The starting design is a 64-residue minibinder against a family M24 metallopeptidase from Alphaproteobacteria. All structures and binding effects described here come from computation, not experiment.

Target sequence: MTEARPGFGAGEYARRWEALQARMAAAKQDALYAATDHALTELRPGMTAQGAHRLLTDSLRTHGATPCGGRLGHGLGVTLTEWPSCTNRDTTVLRENMVLTLEPGVEIAPGKIMVHEENIVLRADGPELLSPRAPCDLPEIEI

Starting binder: MTVLIRLPSEEIRRRVEEYLRRNGPRGGSPNALSSKSLLYNVPSLEDAEEAVRRVVEAFGLKLR

Computed backbone of the complex, before any changes:
Amino acid sequence: MTEARPGFGAGEYARRWEALQARMAAAKQDALYAATDHALTELRPGMTAQGAHRLLTDSLRTHGATPCGGRLGHGLGVTLTEWPSCTNRDTTVLRENMVLTLEPGVEIAPGKIMVHEENIVLRADGPELLSPRAPCDLPEIEI
Amino acid sequence: MTVLIRLPSEEIRRRVEEYLRRNGPRGGSPNALSSKSLLYNVPSLEDAEEAVRRVVEAFGLKLR
Repeated sequence: MTEARPGFGAGEYARRWEALQARMAAAKQDALYAATDHALTELRPGMTAQGAHRLLTDSLRTHGATPCGGRLGHGLGVTLTEWPSCTNRDTTVLRENMVLTLEPGVEIAPGKIMVHEENIVLRADGPELLSPRAPCDLPEIEI
Repeated sequence: MTVLIRLPSEEIRRRVEEYLRRNGPRGGSPNALSSKSLLYNVPSLEDAEEAVRRVVEAFGLKLR
């Protein structure tokens, strides 16, 4: 049984385009969540800041997302602001009880990025979240 | 973090985008996702909610 499909008016094309763009943004949110989840699972003291960077970028690329920015995390020490730097160049060894931000970003279009952030303390057996895990779904506000 | 903001028209989206760029919380960055929506990068959900509240007031809009 086949129902004839009516043609789309200008309003329906706009609604479908909006929905497509929202689904693409949701897919990027999923990739960001998965990348932070991967790092939360795998990161341990003894790894380097560049190792943390690799955990994030490998996951993003596996999910078809383009990493944006060279720094995807950093330290939050009381006396040290934003050190170490999770870049592909920072060989600082991450130590037990370091406080870190994991903040990967992805590019969705030229100059347009989405970001996701988790703050952790790196314990002997892995990251401990300092706050509730950020939402896996992209928060939406309708005005 | 990133929040998706849906708006009732392209004209309102453009005006809200400019408003947020000029008057939004420090560290906030709005970018058009589509004609009627923005991706809003902000430090926290609380910052996004406050910015939206100010938008609603400034433009005489309603939250849905």

The binder's first strand pairs with the target's C-terminal stretch, Pro139 to Ile143, through the backbones of Leu4 and Arg6. Binder Ile5, Leu7, Val52 and Leu61 gather around target Ile143. The second strand and following loop meet a target helix at Glu18 and Gln21, while the third strand lies against target Ile108, Ile113 and Met114.

Each mutant is compared with its parent sequence, the best design so far. Residues belong to the binder unless marked as the target's.

## Mutant 1

Does the p.Arg6Phe, p.Leu33Val, p.Val55Met mutant lose affinity for the target?

Prediction: Yes, a large loss is expected. Phe6 keeps the strand pairing but gives up the salt bridge to target Glu140, leaving a nonpolar ring among glutamates, probably a poor match. Val33 only grazes target Gln21, and Ser35 loses a hydrogen bond to target Glu18. New packing, including Met55 against target Ile143, apparently cannot compensate.

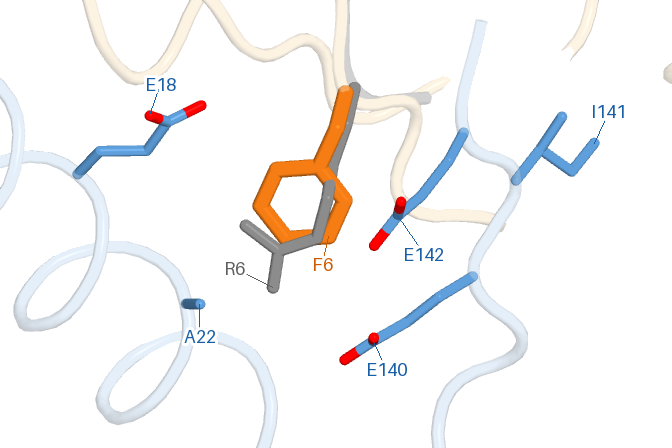
Close-up of p.Arg6Phe, with the old side chain gray, the new one orange, and target residues including Glu18, Glu140 and Glu142 blue. Here and below, any dashes link polar atoms that lie close in one sampled model; a bond that most other predictions lack is treated as absent in the text.

## Mutant 2

With p.Val3Ala, p.Leu4Val and p.Lys36Arg, does binding match, exceed or fall short of the parent sequence's?

Prediction: It falls short. Val3 rests against target Pro139 and Ile141, whereas the smaller Ala3 hardly reaches the target. Val4 and Arg36 keep their predecessors' contacts, so lost hydrophobic packing at position 3 is the likeliest cause, though it is not tested alone.

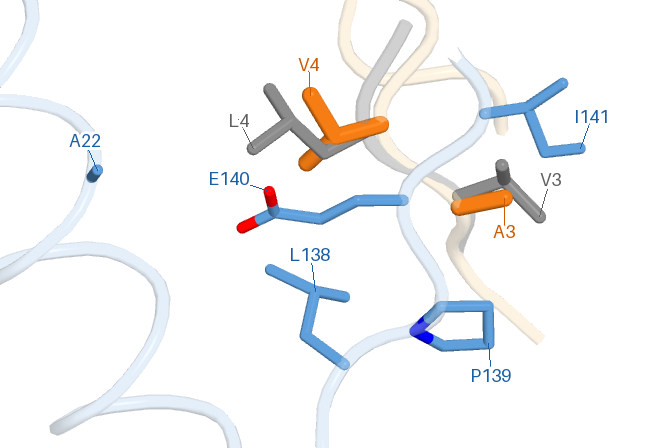
The p.Leu4Val and p.Val3Ala substitutions beside target Leu138 to Ile141.

## Mutant 3

Are p.Leu4Lys, p.Ser34Lys and p.Ser35Asn worth making?

Prediction: Probably not; binding is predicted to fall sharply. No reliable bound structure emerges, so only the old contacts offer clues. Leu4 lies against target Leu138 and Glu140, and both serines hydrogen-bond to target Glu18. A charged lysine may be a poor substitute for leucine's nonpolar packing.

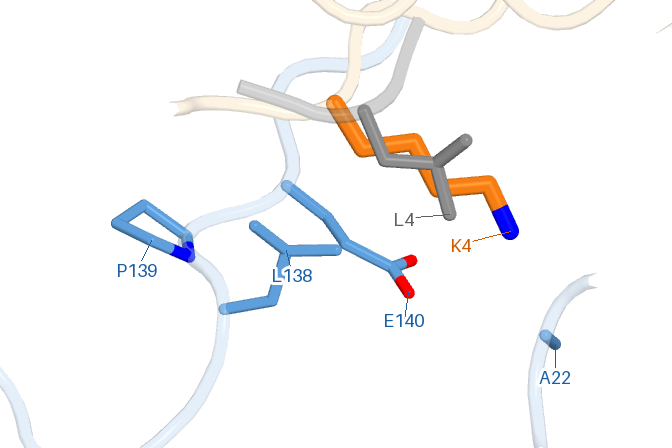
The p.Leu4Lys substitution with target Ala22, Leu138, Pro139 and Glu140.

## Mutant 4

Will p.Ile5Ser, p.Asn41Phe and p.Val55Met let the binder engage the target more strongly?

Prediction: No, much less strongly, and its placement becomes uncertain. Serine lacks the hydrophobic bulk that Ile5 sets against target Ile143, and phenylalanine's ring cannot reproduce the hydrogen bond from Asn41 to the backbone of target Ile113. Either change could contribute.

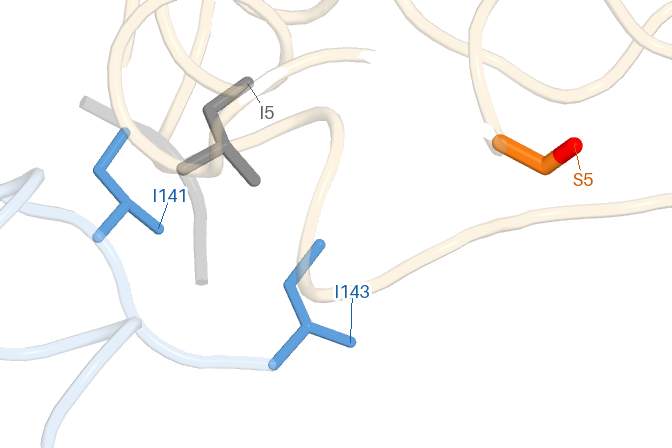
The p.Ile5Ser substitution, overlaid on the parent's pose, near target Ile141 and Ile143.

## Mutant 5

Might the p.Leu7His, p.Asn31His, p.Asn41Asp mutant bind more poorly?

Prediction: Yes, far poorer binding is expected. His7 still meets target Ile143, which gains Val16 as a neighbor but loses Val52, and His31 settles against target Lys112. Asp41 drops the hydrogen bond to target Ile113. Unlike an amide, a carboxylate cannot donate to a backbone carbonyl, and its charge may be unwelcome here.

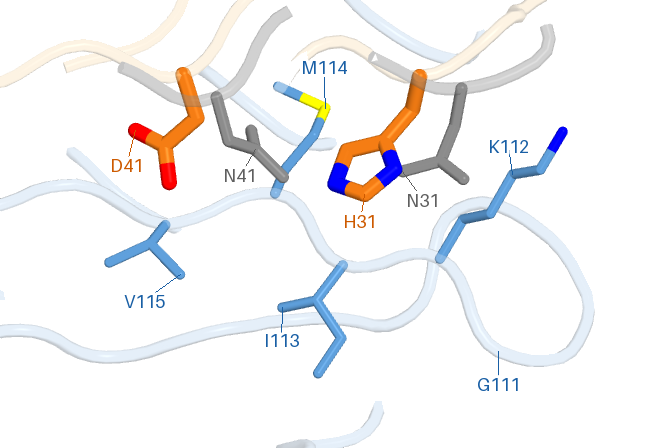
The p.Asn31His and p.Asn41Asp substitutions along target Gly111 to Val115.

## Mutant 6

Do p.Val3Ile, p.Leu4Arg and p.Asn41Arg cost the binder affinity?

Prediction: Yes, computed affinity drops steeply, with no dependable model of the complex. Isoleucine is a modest change from valine, but long, charged arginines replace Leu4, beside target Leu138, and Asn41, at the backbone of target Ile113. Their size and charge may be hard to accommodate.

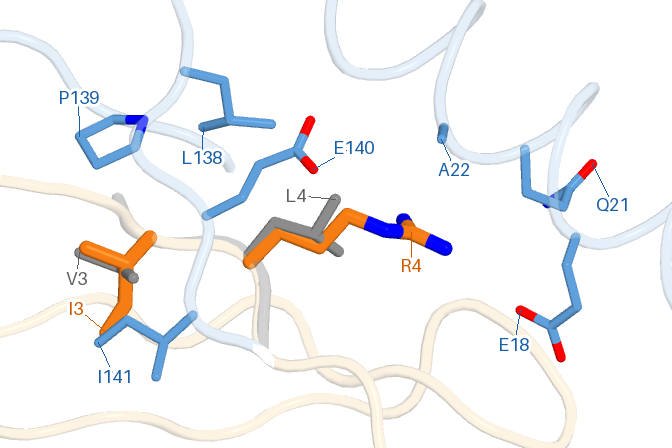
The p.Leu4Arg and p.Val3Ile substitutions, overlaid on the parent's pose, beside target Leu138 to Ile141.

## Mutant 7

Does the p.Val3Leu, p.Leu7Tyr, p.Arg64Asn mutant retain, exceed or fall short of the parent sequence's binding?

Prediction: It falls far short and cannot be placed with confidence. Asparagine cannot keep Arg64's salt bridge to target Glu142, while larger side chains at positions 3 and 7 might crowd target Ile141 and Ile143. These possibilities cannot be separated here.

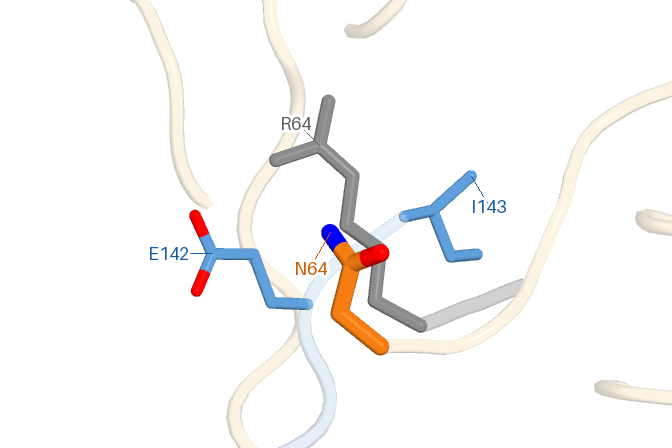
The p.Arg64Asn substitution next to target Glu142 and Ile143.

## Mutant 8

Is it worth introducing p.Met1Val, p.Thr2Tyr and p.Leu63Tyr?

Prediction: Not for binding; little change is expected. Val1 lets go of target Pro139, Tyr2 preserves the hydrogen bond to target Val115, and Tyr63 adds packing against target Ile141 and Ile143. Asn31 gains a hydrogen bond to the target, while Ala32 and Asn41 lose theirs. Gains and losses seem to cancel, and the parent sequence stays.

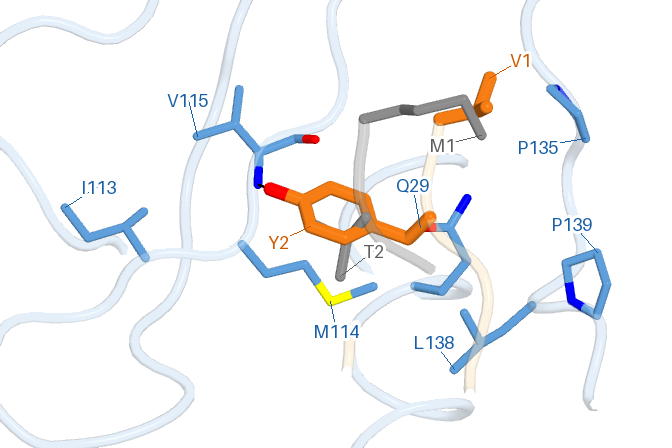
The p.Thr2Tyr and p.Met1Val substitutions among target Met114, Val115, Pro135 and Pro139.

## Mutant 9

Will p.Thr2Ser, p.Lys36Gly and p.Arg64Gln make the binder hold on more strongly?

Prediction: No, about as strongly, so the parent sequence is kept. Ser2 loses target Leu138 but retains target Met114 and Val115, and Gly36 loses a backbone hydrogen bond to target Glu18. Gln64 keeps its backbone pairing with target Glu142 without the salt bridge, suggesting that this charge is dispensable.

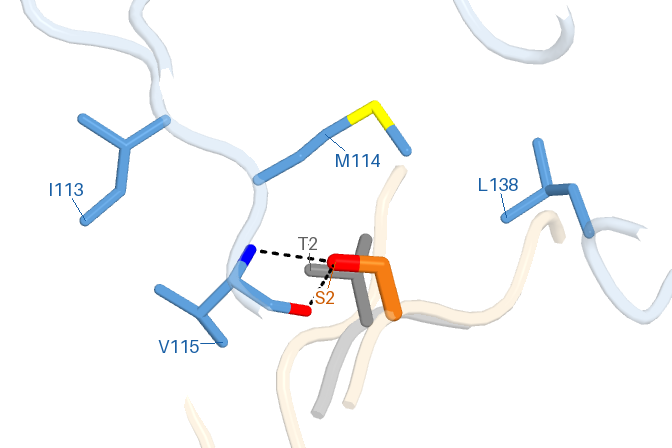
The p.Thr2Ser substitution with target Ile113, Met114, Val115 and Leu138.

## Mutant 10

Should poorer binding be expected from p.Leu39Gln, p.Leu61Lys and p.Lys62Arg?

Prediction: Yes, much poorer, and no convincing bound arrangement appears. In the parent sequence, Leu39 covers target Ile108 and Met114, Leu61 leans on target Ile143, and Lys62 is peripheral. Putting polar or charged groups against those hydrophobic patches is a plausible cause.

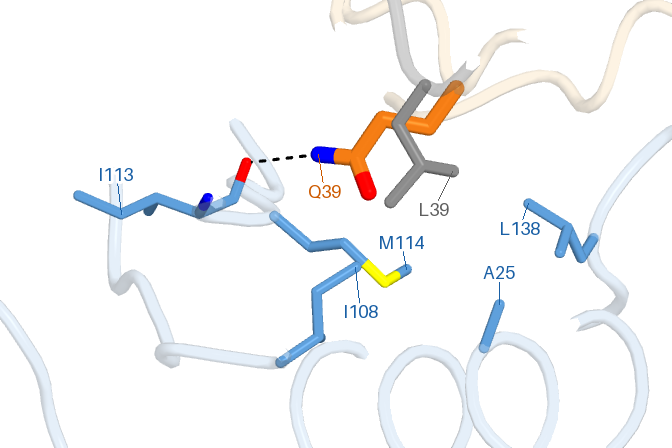
The p.Leu39Gln substitution facing target Ala25, Ile108 and Met114.

## Mutant 11

Does the binder lose affinity with p.Leu33Arg, p.Ser34Glu and p.Leu45Arg?

Prediction: Yes, the modelled loss is large, and the new contacts are uncertain. Ser34 hydrogen-bonds to target Glu18, which a glutamate could repel. The arginines may also disrupt the packing of Leu33 against target Gln21 and Leu45 against target Pro139.

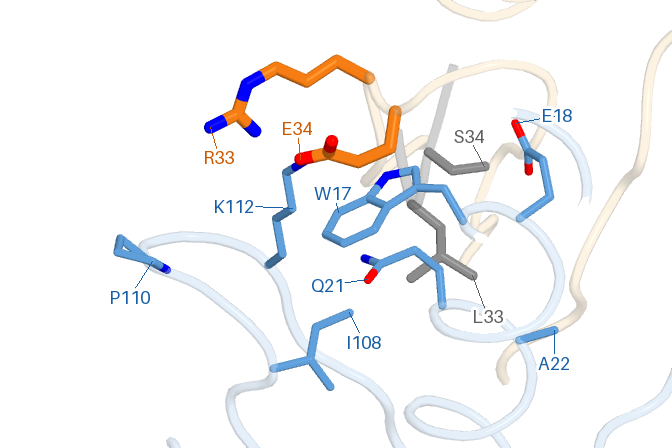
The p.Leu33Arg and p.Ser34Glu substitutions, overlaid on the parent's pose, near target Trp17, Glu18 and Gln21.

## Mutant 12

Do p.Ile5Thr, p.Leu33Glu and p.Leu39Met leave binding above, below or level with the parent sequence's?

Prediction: Far below, with no trustworthy structure to inspect. Threonine offers target Ile143 less nonpolar surface, glutamate brings charge to the contact with target Gln21, and methionine reshapes the contact with target Ile108 and Met114. Packing may suffer at any of these sites.

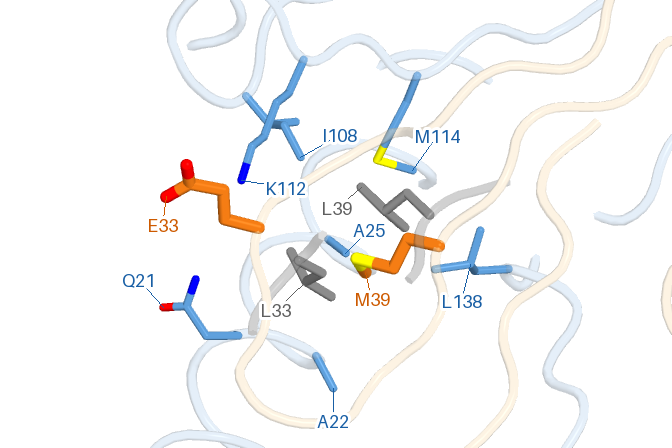
The p.Leu39Met and p.Leu33Glu substitutions, overlaid on the parent's pose, with target Gln21, Ile108 and Met114.

## Mutant 13

Would p.Leu7Val, p.Ala32Met and p.Asn41Lys be worthwhile?

Prediction: Probably not; weaker binding is expected. Val7 maintains contact with target Ile143, but Met32 loses the backbone hydrogen bond to target Lys112. Lys41 rests on target Val115 instead of bonding to target Ile113. Looser anchoring along this target strand may explain the decline.

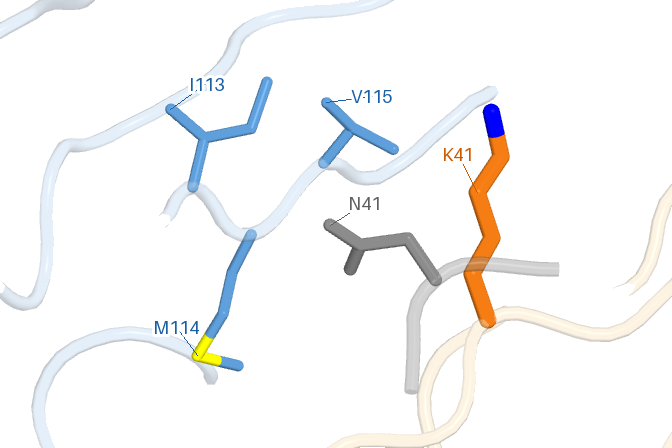
The p.Asn41Lys substitution beside target Ile113, Met114 and Val115.

## Mutant 14

Will p.Ser29Arg, p.Ser35Pro and p.Arg54Ala strengthen engagement of the target?

Prediction: Yes, stronger binding is expected, and this mutant becomes the parent sequence. The contacts do not explain the gain. Positions 29 and 54 have no stable target contact before or after, and Pro35 gives up serine's hydrogen bonds to target Glu18, only brushing it and target Trp17. Proline might help by stiffening the loop.

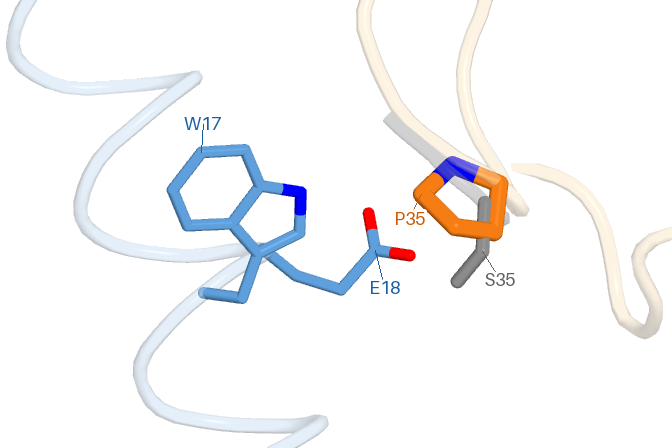
The p.Ser35Pro substitution near target Trp17 and Glu18.

## Mutant 15

Might adding p.Thr2Ser, p.Asn31Gln and p.Arg64Gln weaken binding?

Prediction: No; this mutant should bind better, and all three substitutions carry forward. Ser2 trades packing on target Leu138 for backbone pairing with target Val115, and Gln64 stays paired with target Glu142 without the salt bridge. The longer Gln31 still lies against target Lys112 and now hydrogen-bonds to the backbone of target Ile113. Arg29 also bonds to the backbone of target Gly111, and Pro35 settles onto target Trp17. Since the neutral mutant 9 shares the other two substitutions, Gln31 is a plausible contributor, but the backgrounds differ.

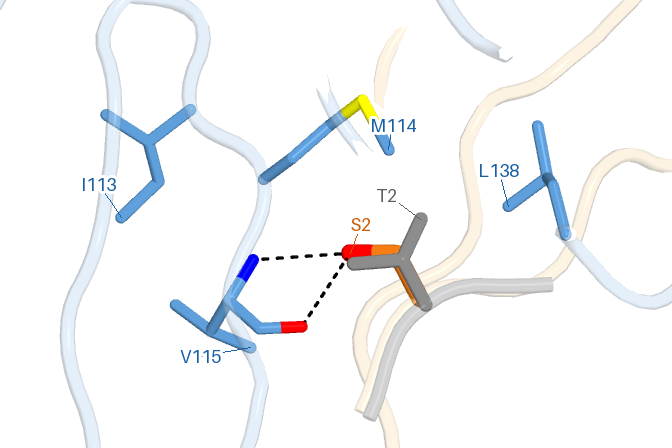
The p.Thr2Ser substitution alongside target Met114, Val115 and Leu138.

## Mutant 16

Does the p.Met1Gln, p.Pro35Ser, p.Leu63Ile mutant lose affinity?

Prediction: Yes, a loss is expected, and the parent sequence stands. Gln1 forfeits methionine's packing against target Pro135 and Pro139, while position 63 remains marginal. Ser35 regains a hydrogen bond to target Glu18 but leaves target Trp17, and neighboring Ser34 and Lys36 lose packing against the same helix. The loop's overall fit may matter more than that bond.

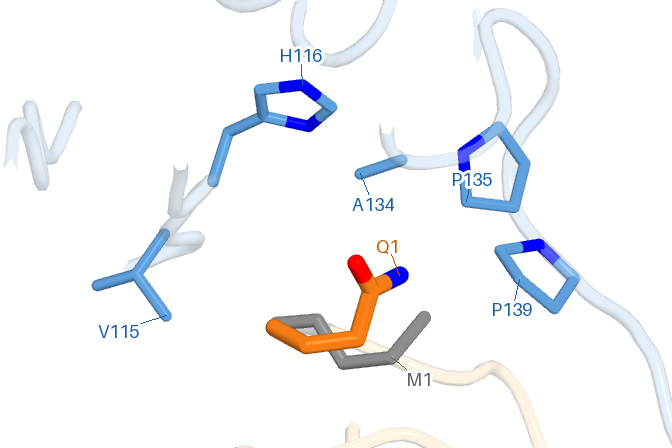
The p.Met1Gln substitution among target Val115, Pro135 and Pro139.

## What does this target want from a binder?

The best design is mutant 15, predicted to bind far better than the start, with a confidently modelled interface. It carries p.Thr2Ser, p.Ser29Arg, p.Asn31Gln, p.Ser35Pro, p.Arg54Ala and p.Arg64Gln.

Final binder: MSVLIRLPSEEIRRRVEEYLRRNGPRGGRPQALSPKSLLYNVPSLEDAEEAVRAVVEAFGLKLQ

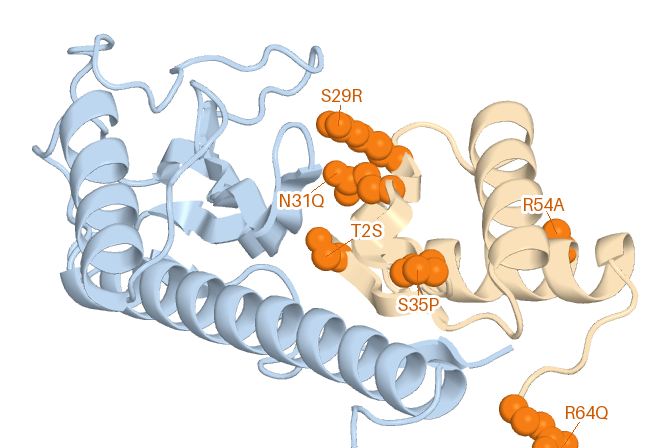
The whole final complex, with the target pale blue, the binder pale orange and side chains that differ from the start as orange spheres.

The predictions favor a strand paired with target Pro139 to Ile143, carrying hydrophobic Val3, Leu4 and Ile5, followed by Arg6 to meet target Glu140. They also favor aliphatic side chains at positions 7, 52 and 61 around target Ile143, and leucines at 33, 39 and 45 against target Gln21, Met114 and Pro139, respectively.

Along the target backbone from Gly111 to Val115, the preferred design offers hydrogen-bonding groups from Ser2, Arg29, Gln31 and Asn41. At the target helix, it pairs a small polar Ser34 with a rigid Pro35. Position 2 appears tolerant of size, and position 64 seems not to need a charge.

Because the substitutions come in groups, these individual preferences are inferences. Overall, the predictions disfavor shrinking the hydrophobic anchors or making them polar, placing an aromatic ring at position 6, and putting a charged or bulky side chain at position 41.